The starting design is a 76-residue helical minibinder, modelled with helices 1 and 4 lying against its target, a nucleotidyltransferase family protein from Alphaproteobacteria.

Target sequence: MTPGEVEALVQRLAPDLDAFAAPWSLIGSGALILLGVPLEDAADLDVVTGVDGAQRLRAAWSGWLEAGEAKAPDGPFRSADFARYLTPWGPVEVMGGLKVRGRLLDVPVGVPPAAEQLRILKLFGRPKDLDKAARLEAWLAAG

Starting binder: MTEAEKLQRRILREYNRNGASKKFKELMKELEEKHPEDYQEILDAVLNGKELKSGDRRLFVAMTLLLRPYRYYFQQ

In silico complex, binder last:
Amino acid sequence: MTPGEVEALVQRLAPDLDAFAAPWSLIGSGALILLGVPLEDAADLDVVTGVDGAQRLRAAWSGWLEAGEAKAPDGPFRSADFARYLTPWGPVEVMGGLKVRGRLLDVPVGVPPAAEQLRILKLFGRPKDLDKAARLEAWLAAG
Amino acid sequence: MTEAEKLQRRILREYNRNGASKKFKELMKELEEKHPEDYQEILDAVLNGKELKSGDRRLFVAMTLLLRPYRYYFQQ
């Protein structure tokens, strides 16, 4: 998804997220694009919510649920309820009850600031997360 | 660049560095006072699902940043 497609996707889905998934947070490349970080694209929108929020979204978004077993991203993290949706405006991943190294991820509601996104990327710690963290650090220092 | 765009850049910079700081809240109040049409469009999008103008990424990001402090304030 281009930056414009990410913006359109979130604008289209925000009412459903508010109604069904609150409290919810955005992380990953989609969130960074929304914060003004100059990324070229995002593969999907990454939503963090509670287990109950993820379950309500399964009911509301059942027609978009990707067939087969969805795989969470590799790393030291696990969601109690993980689902991938192929919406008309782009793919969305929903991470209900996301834990990192056995602890529930503490993330601000909404679109956490770039400083918080940086801490989350470092906590995930995969090579691609650390590459993104380095780009984000440089962007914060320059600006 | 318009005065509204300059203010939105300041808001985003402050948020990205310091989160929902005292200065961030002051700048959001300045946006409401000096650019009420832009501010109201953001609130309408957040509260009522009204579409933002095409290509206005800065307003969309500002709407996303406002979602937390204002949505619950206007619920009754």

Every structure and outcome here is a prediction, with no affinity measurement behind it. On binder helix 1, Y15 rests against target L35, P112 and P113, while N16 and R17 hydrogen-bond to the target backbone. On helix 4, V61 touches target L34 and R71 forms a salt bridge with target D18. All mutations are in the binder, and each variant is built on and compared with the best design so far.

The first variant, P69V, replaces a helix 4 proline that has no stable target contact. It scores above the starting design and is carried forward. The valine only grazes target V109, G110 and V111, but binder Y15, V61 and Y72 gain contacts. Removing a proline may let the helix settle more closely against the target.

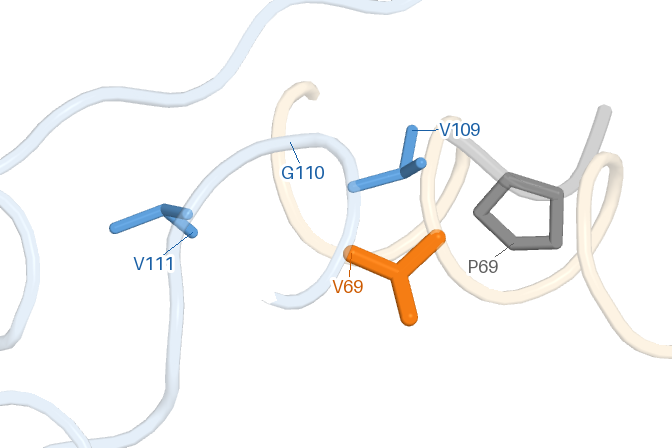
P69V beside target V109, G110 and V111, with the old side chain gray, the new one orange and target residues blue. Here and below, any dashes link polar atoms that lie close in one sampled model; the text follows the consensus of the predictions, so the two can differ.

The next variant combines N16Q and M28F. N16 touches target L35, A114 and W139 and bonds to the nearby backbone, while M28, on helix 2, has no lasting target contact. The pair comes out far ahead in the prediction, and both mutations are kept. Q16 retains the hydrogen bond to target L35, and its main-chain bond shifts from target A115 to A114; F28 stays off the interface. Glutamine may fit better, or phenylalanine may firm up the fold, but their effects cannot be separated.

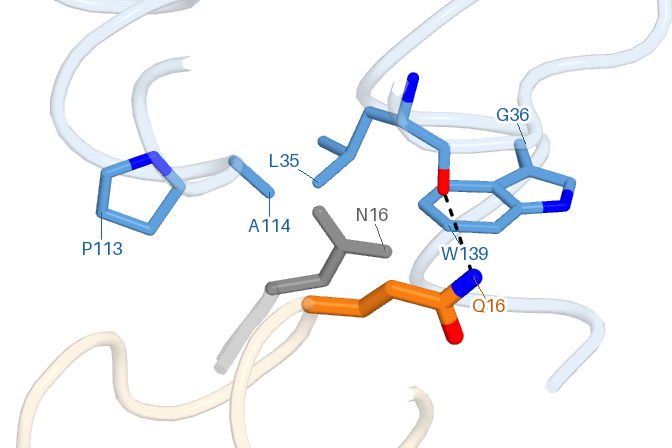
N16Q among target L35, A114 and W139.

Q16H and L65R replace that glutamine and a helix 4 leucine lying against target L34 and V111. This variant underperforms badly in silico. No reliable bound arrangement emerges, so there are no new contacts to interpret. A charge in a hydrophobic patch is one plausible cause, though histidine may contribute.

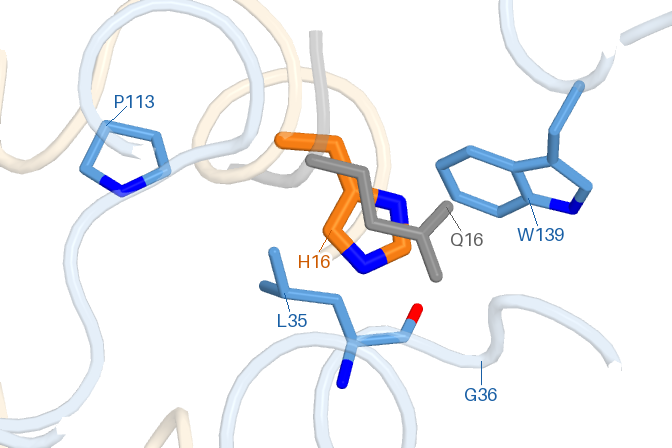
Q16H with target L35, P113 and W139.

Y15Q changes the tyrosine that covers target L35, P112 and P113 and hydrogen-bonds to the backbone of target V111. It scores far below the best design so far. Glutamine keeps a bond to V111 but loses the packing, suggesting that this nonpolar surface needs a broad ring.

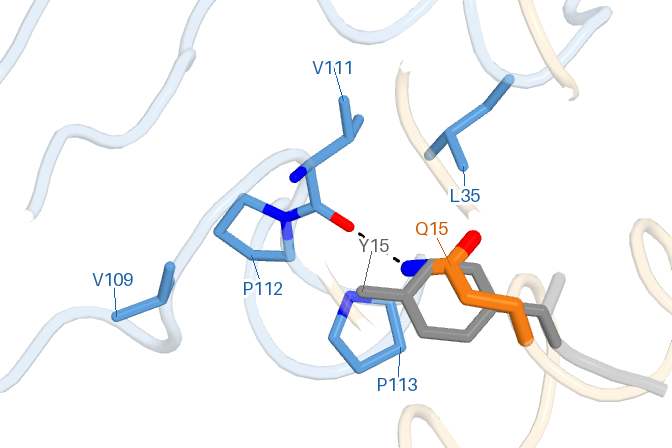
Y15Q beside target L35, V111, P112 and P113.

R17L comes with G19Y. R17 bonds to the backbone of the target's terminal G143, and G19, in a binder loop, brushes target P113. The prediction puts this variant far behind. L17 makes no steady contact, and although Y19 meets target P108 and P113, binder Y15 and Q16 both lose contacts. The missing arginine, the added loop bulk or both could be responsible.

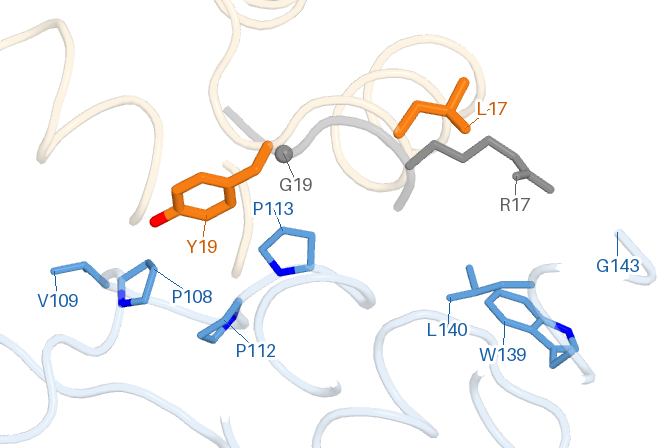
G19Y and R17L near target P108, P113 and G143.

In the variant with R13Q and R58I, one original arginine bonds to the backbone of target G143, and the other, on helix 4, forms a salt bridge with target E7. It underperforms in silico by a wide margin. Q13 lets go of the target, while I58 touches target P3 and E7 without pairing charges. Either lost polar interaction could explain the drop.

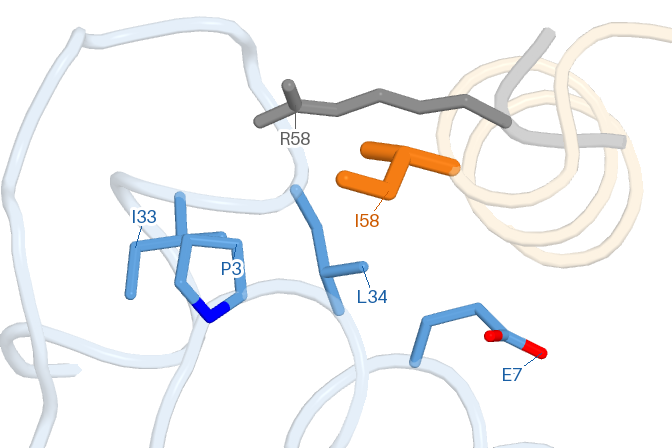
R58I beside target P3 and E7.

Q16M exchanges the glutamine that lies against target L35 and W139 and bonds to the L35 backbone. The result scores far below the best design so far. Methionine touches target L35, A114 and W139 but cannot donate a side-chain hydrogen bond, and binder Y15, Y72 and Y73 each give up a contact. New hydrophobic packing apparently does not compensate.

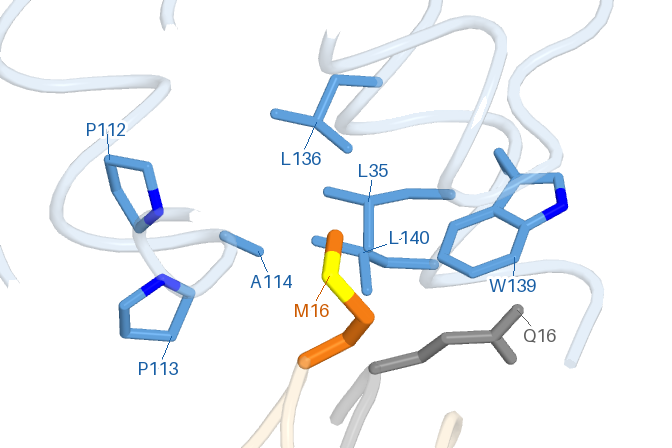
Q16M among target L35, A114 and W139.

R17E and R68A alter the arginine bonded to target G143 and a helix 4 arginine that rests on target W24 and pairs with target D18. Together they come out far behind in the prediction. E17 has no stable contact, and A68 keeps only target W24. Losing positive charge near an aspartate and the target's chain end probably hurts, though neither mutation is isolated.

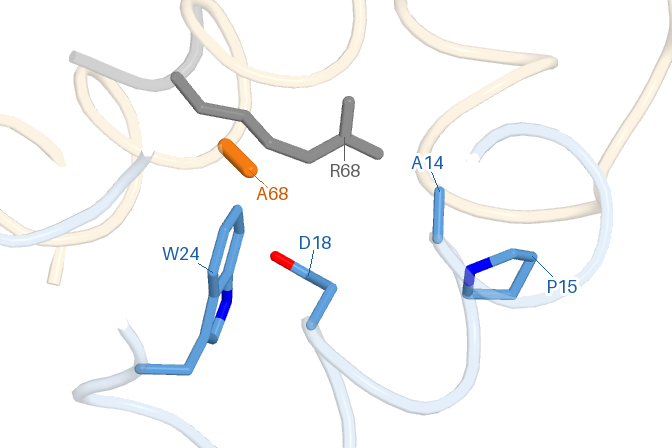
R68A facing target D18 and W24.

G19W changes only the loop glycine that skims target P113. It underperforms heavily in silico. Tryptophan reaches target P108 and P113, but binder Y15 and Q16 both stop packing against target L35. Bulk here seems to displace helix 1, or the loop may need glycine's flexibility.

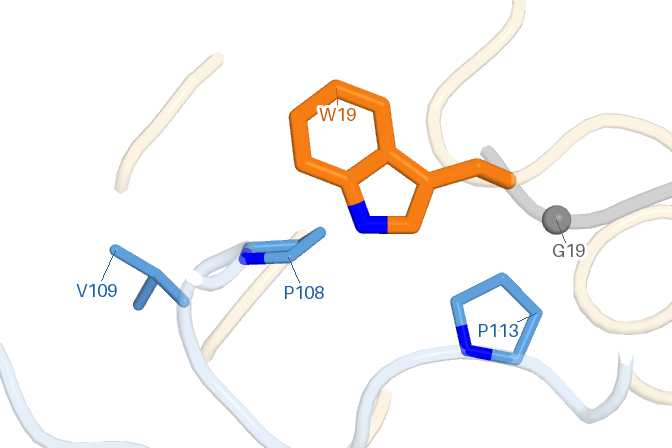
G19W near target P108, V109 and P113.

Q16I puts a branched hydrophobic residue in place of the glutamine bonded to target L35. This variant scores below the best design so far. Isoleucine preserves the packing on target L35 and W139 and the main-chain bond to target A114, leaving the lost hydrogen bond to L35 as the likely cost.

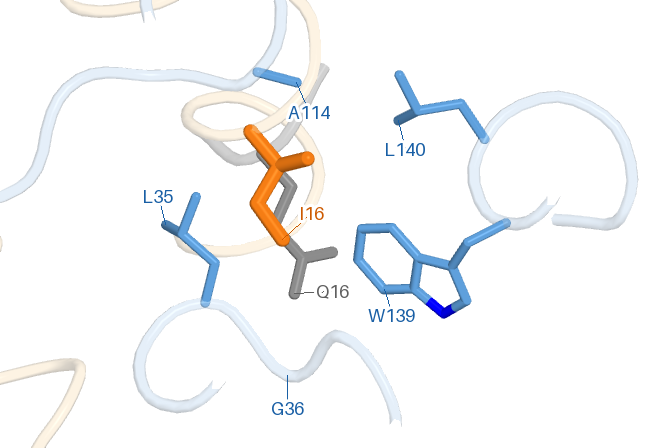
Q16I beside target L35, A114 and W139.

R13Y and Q16K replace residues bonded to the backbones of target G143 and L35, respectively. In the prediction, the pair comes out behind. Y13 only grazes G143, and K16 keeps the packing but not the bond to L35. Either missing hydrogen bond may account for the decline.

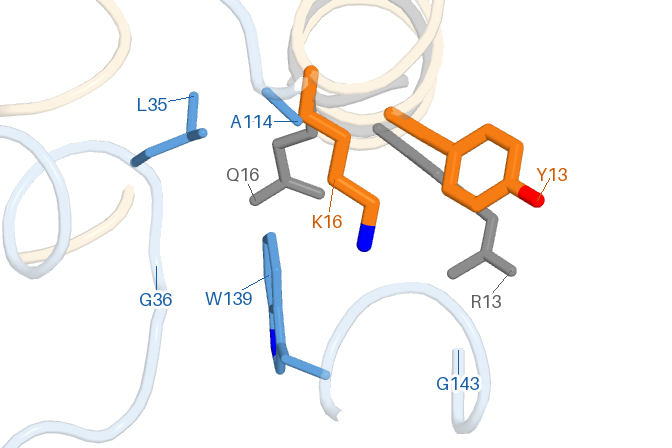
Q16K and R13Y with target L35, W139 and G143.

Q16M returns alongside R68M, changing the glutamine at target L35 and the arginine at target D18 and W24. The variant scores far below the best design so far. M68 spreads over target A14, L17, D18 and W24 without a salt bridge, and M16 packs without hydrogen bonds. Since Q16M alone is already costly, the share due to R68M is unclear.

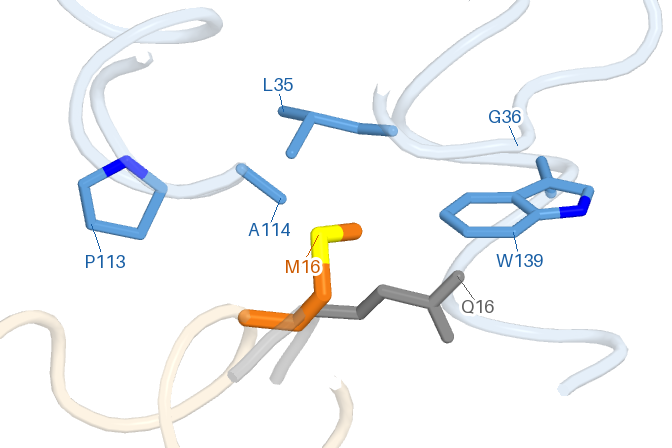
Q16M with target L35, P113, A114 and W139.

G19L gives an aliphatic side chain to the loop position that lightly touches target P113. It comes out far behind in the prediction. Leucine meets target P108 and P113 while binder Q16 loses its packing on target L35. The same happens with tyrosine and tryptophan, which points to bulk or loop shape as the problem.

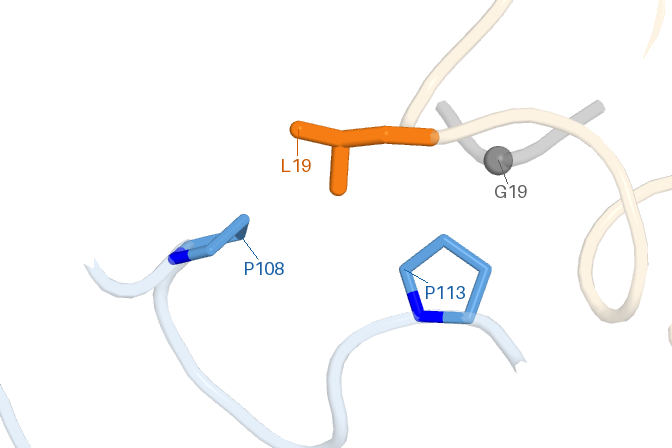
G19L beside target P108 and P113.

Y72F removes the hydroxyl from a helix 4 ring lying against target P23 and V109. It scores about level with the best design so far and is not carried forward. Phenylalanine keeps both contacts, so the hydroxyl appears dispensable.

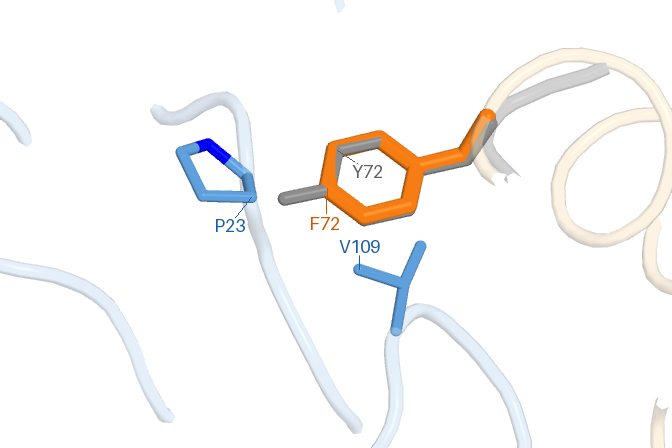
Y72F against target P23 and V109.

R17Y and L65E change the arginine bonded to target G143 and the leucine on target L34 and V111. In silico, this variant underperforms severely. Y17 touches target L140 and bonds to its backbone instead, while E65 loses target L34. As with arginine, a charge at position 65 may suit the nonpolar patch poorly, but R17Y could also matter.

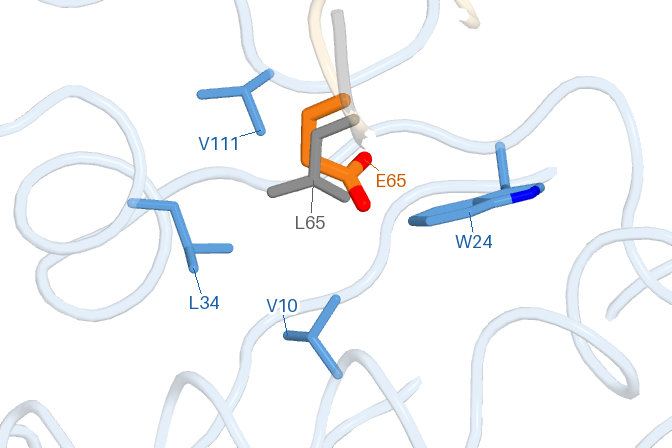
L65E among target V10, W24, L34 and V111.

Y15F takes the hydroxyl off the tyrosine that covers target L35, P112 and P113 and bonds to target V111. It scores far below the best design so far. The ring still packs, but the hydrogen bond is gone, and binder Q16 loses its packing on target L35 and its bond to target A114. The hydroxyl likely helps hold this end of helix 1 in position.

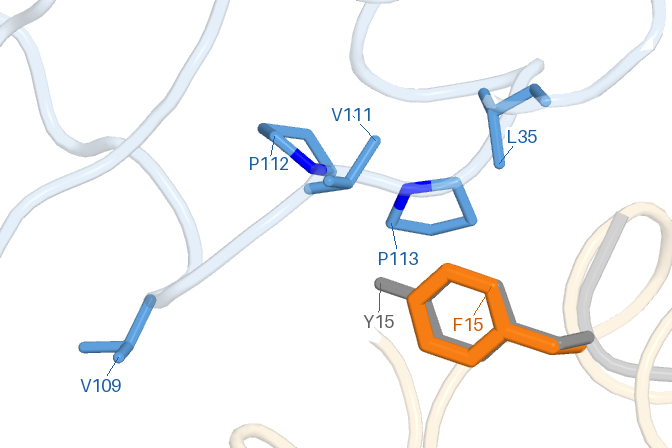
Y15F beside target L35, V111, P112 and P113.

The best design overall carries P69V, N16Q and M28F, and it far outperforms the starting design in silico, with a confidently predicted interface.

Final binder: MTEAEKLQRRILREYQRNGASKKFKELFKELEEKHPEDYQEILDAVLNGKELKSGDRRLFVAMTLLLRVYRYYFQQ

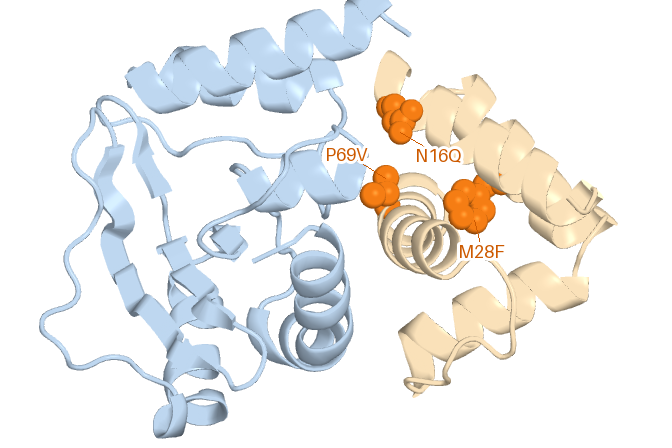
The final complex, with the target pale blue, the binder pale orange and the side chains from N16Q, M28F and P69V as orange spheres.

Against this target, the predictions favor a binder whose helix 1 combines packing with hydrogen bonds to the target backbone. The clearest preferences are tyrosine at position 15, supplying both a ring and a bond to target V111, and glutamine at 16, bonding to target L35 beside W139. Arginines at 13 and 17 reach target G143. On helix 4, the favored pattern is arginine at 58 and 68 for target E7 and D18, and leucine at 65 for target L34 and V111. The evidence for these arginines and the leucine comes only from paired mutations.

Binder V61 and Y73 round out the interface, position 72 accepts tyrosine or phenylalanine, and valine is preferred to proline at 69. The predictions argue against bulky residues at 19, hydrophobic replacements at 16 and losing either the ring or the hydroxyl at 15. More tentatively, they disfavor a charge at 65 and the removal of interface arginines.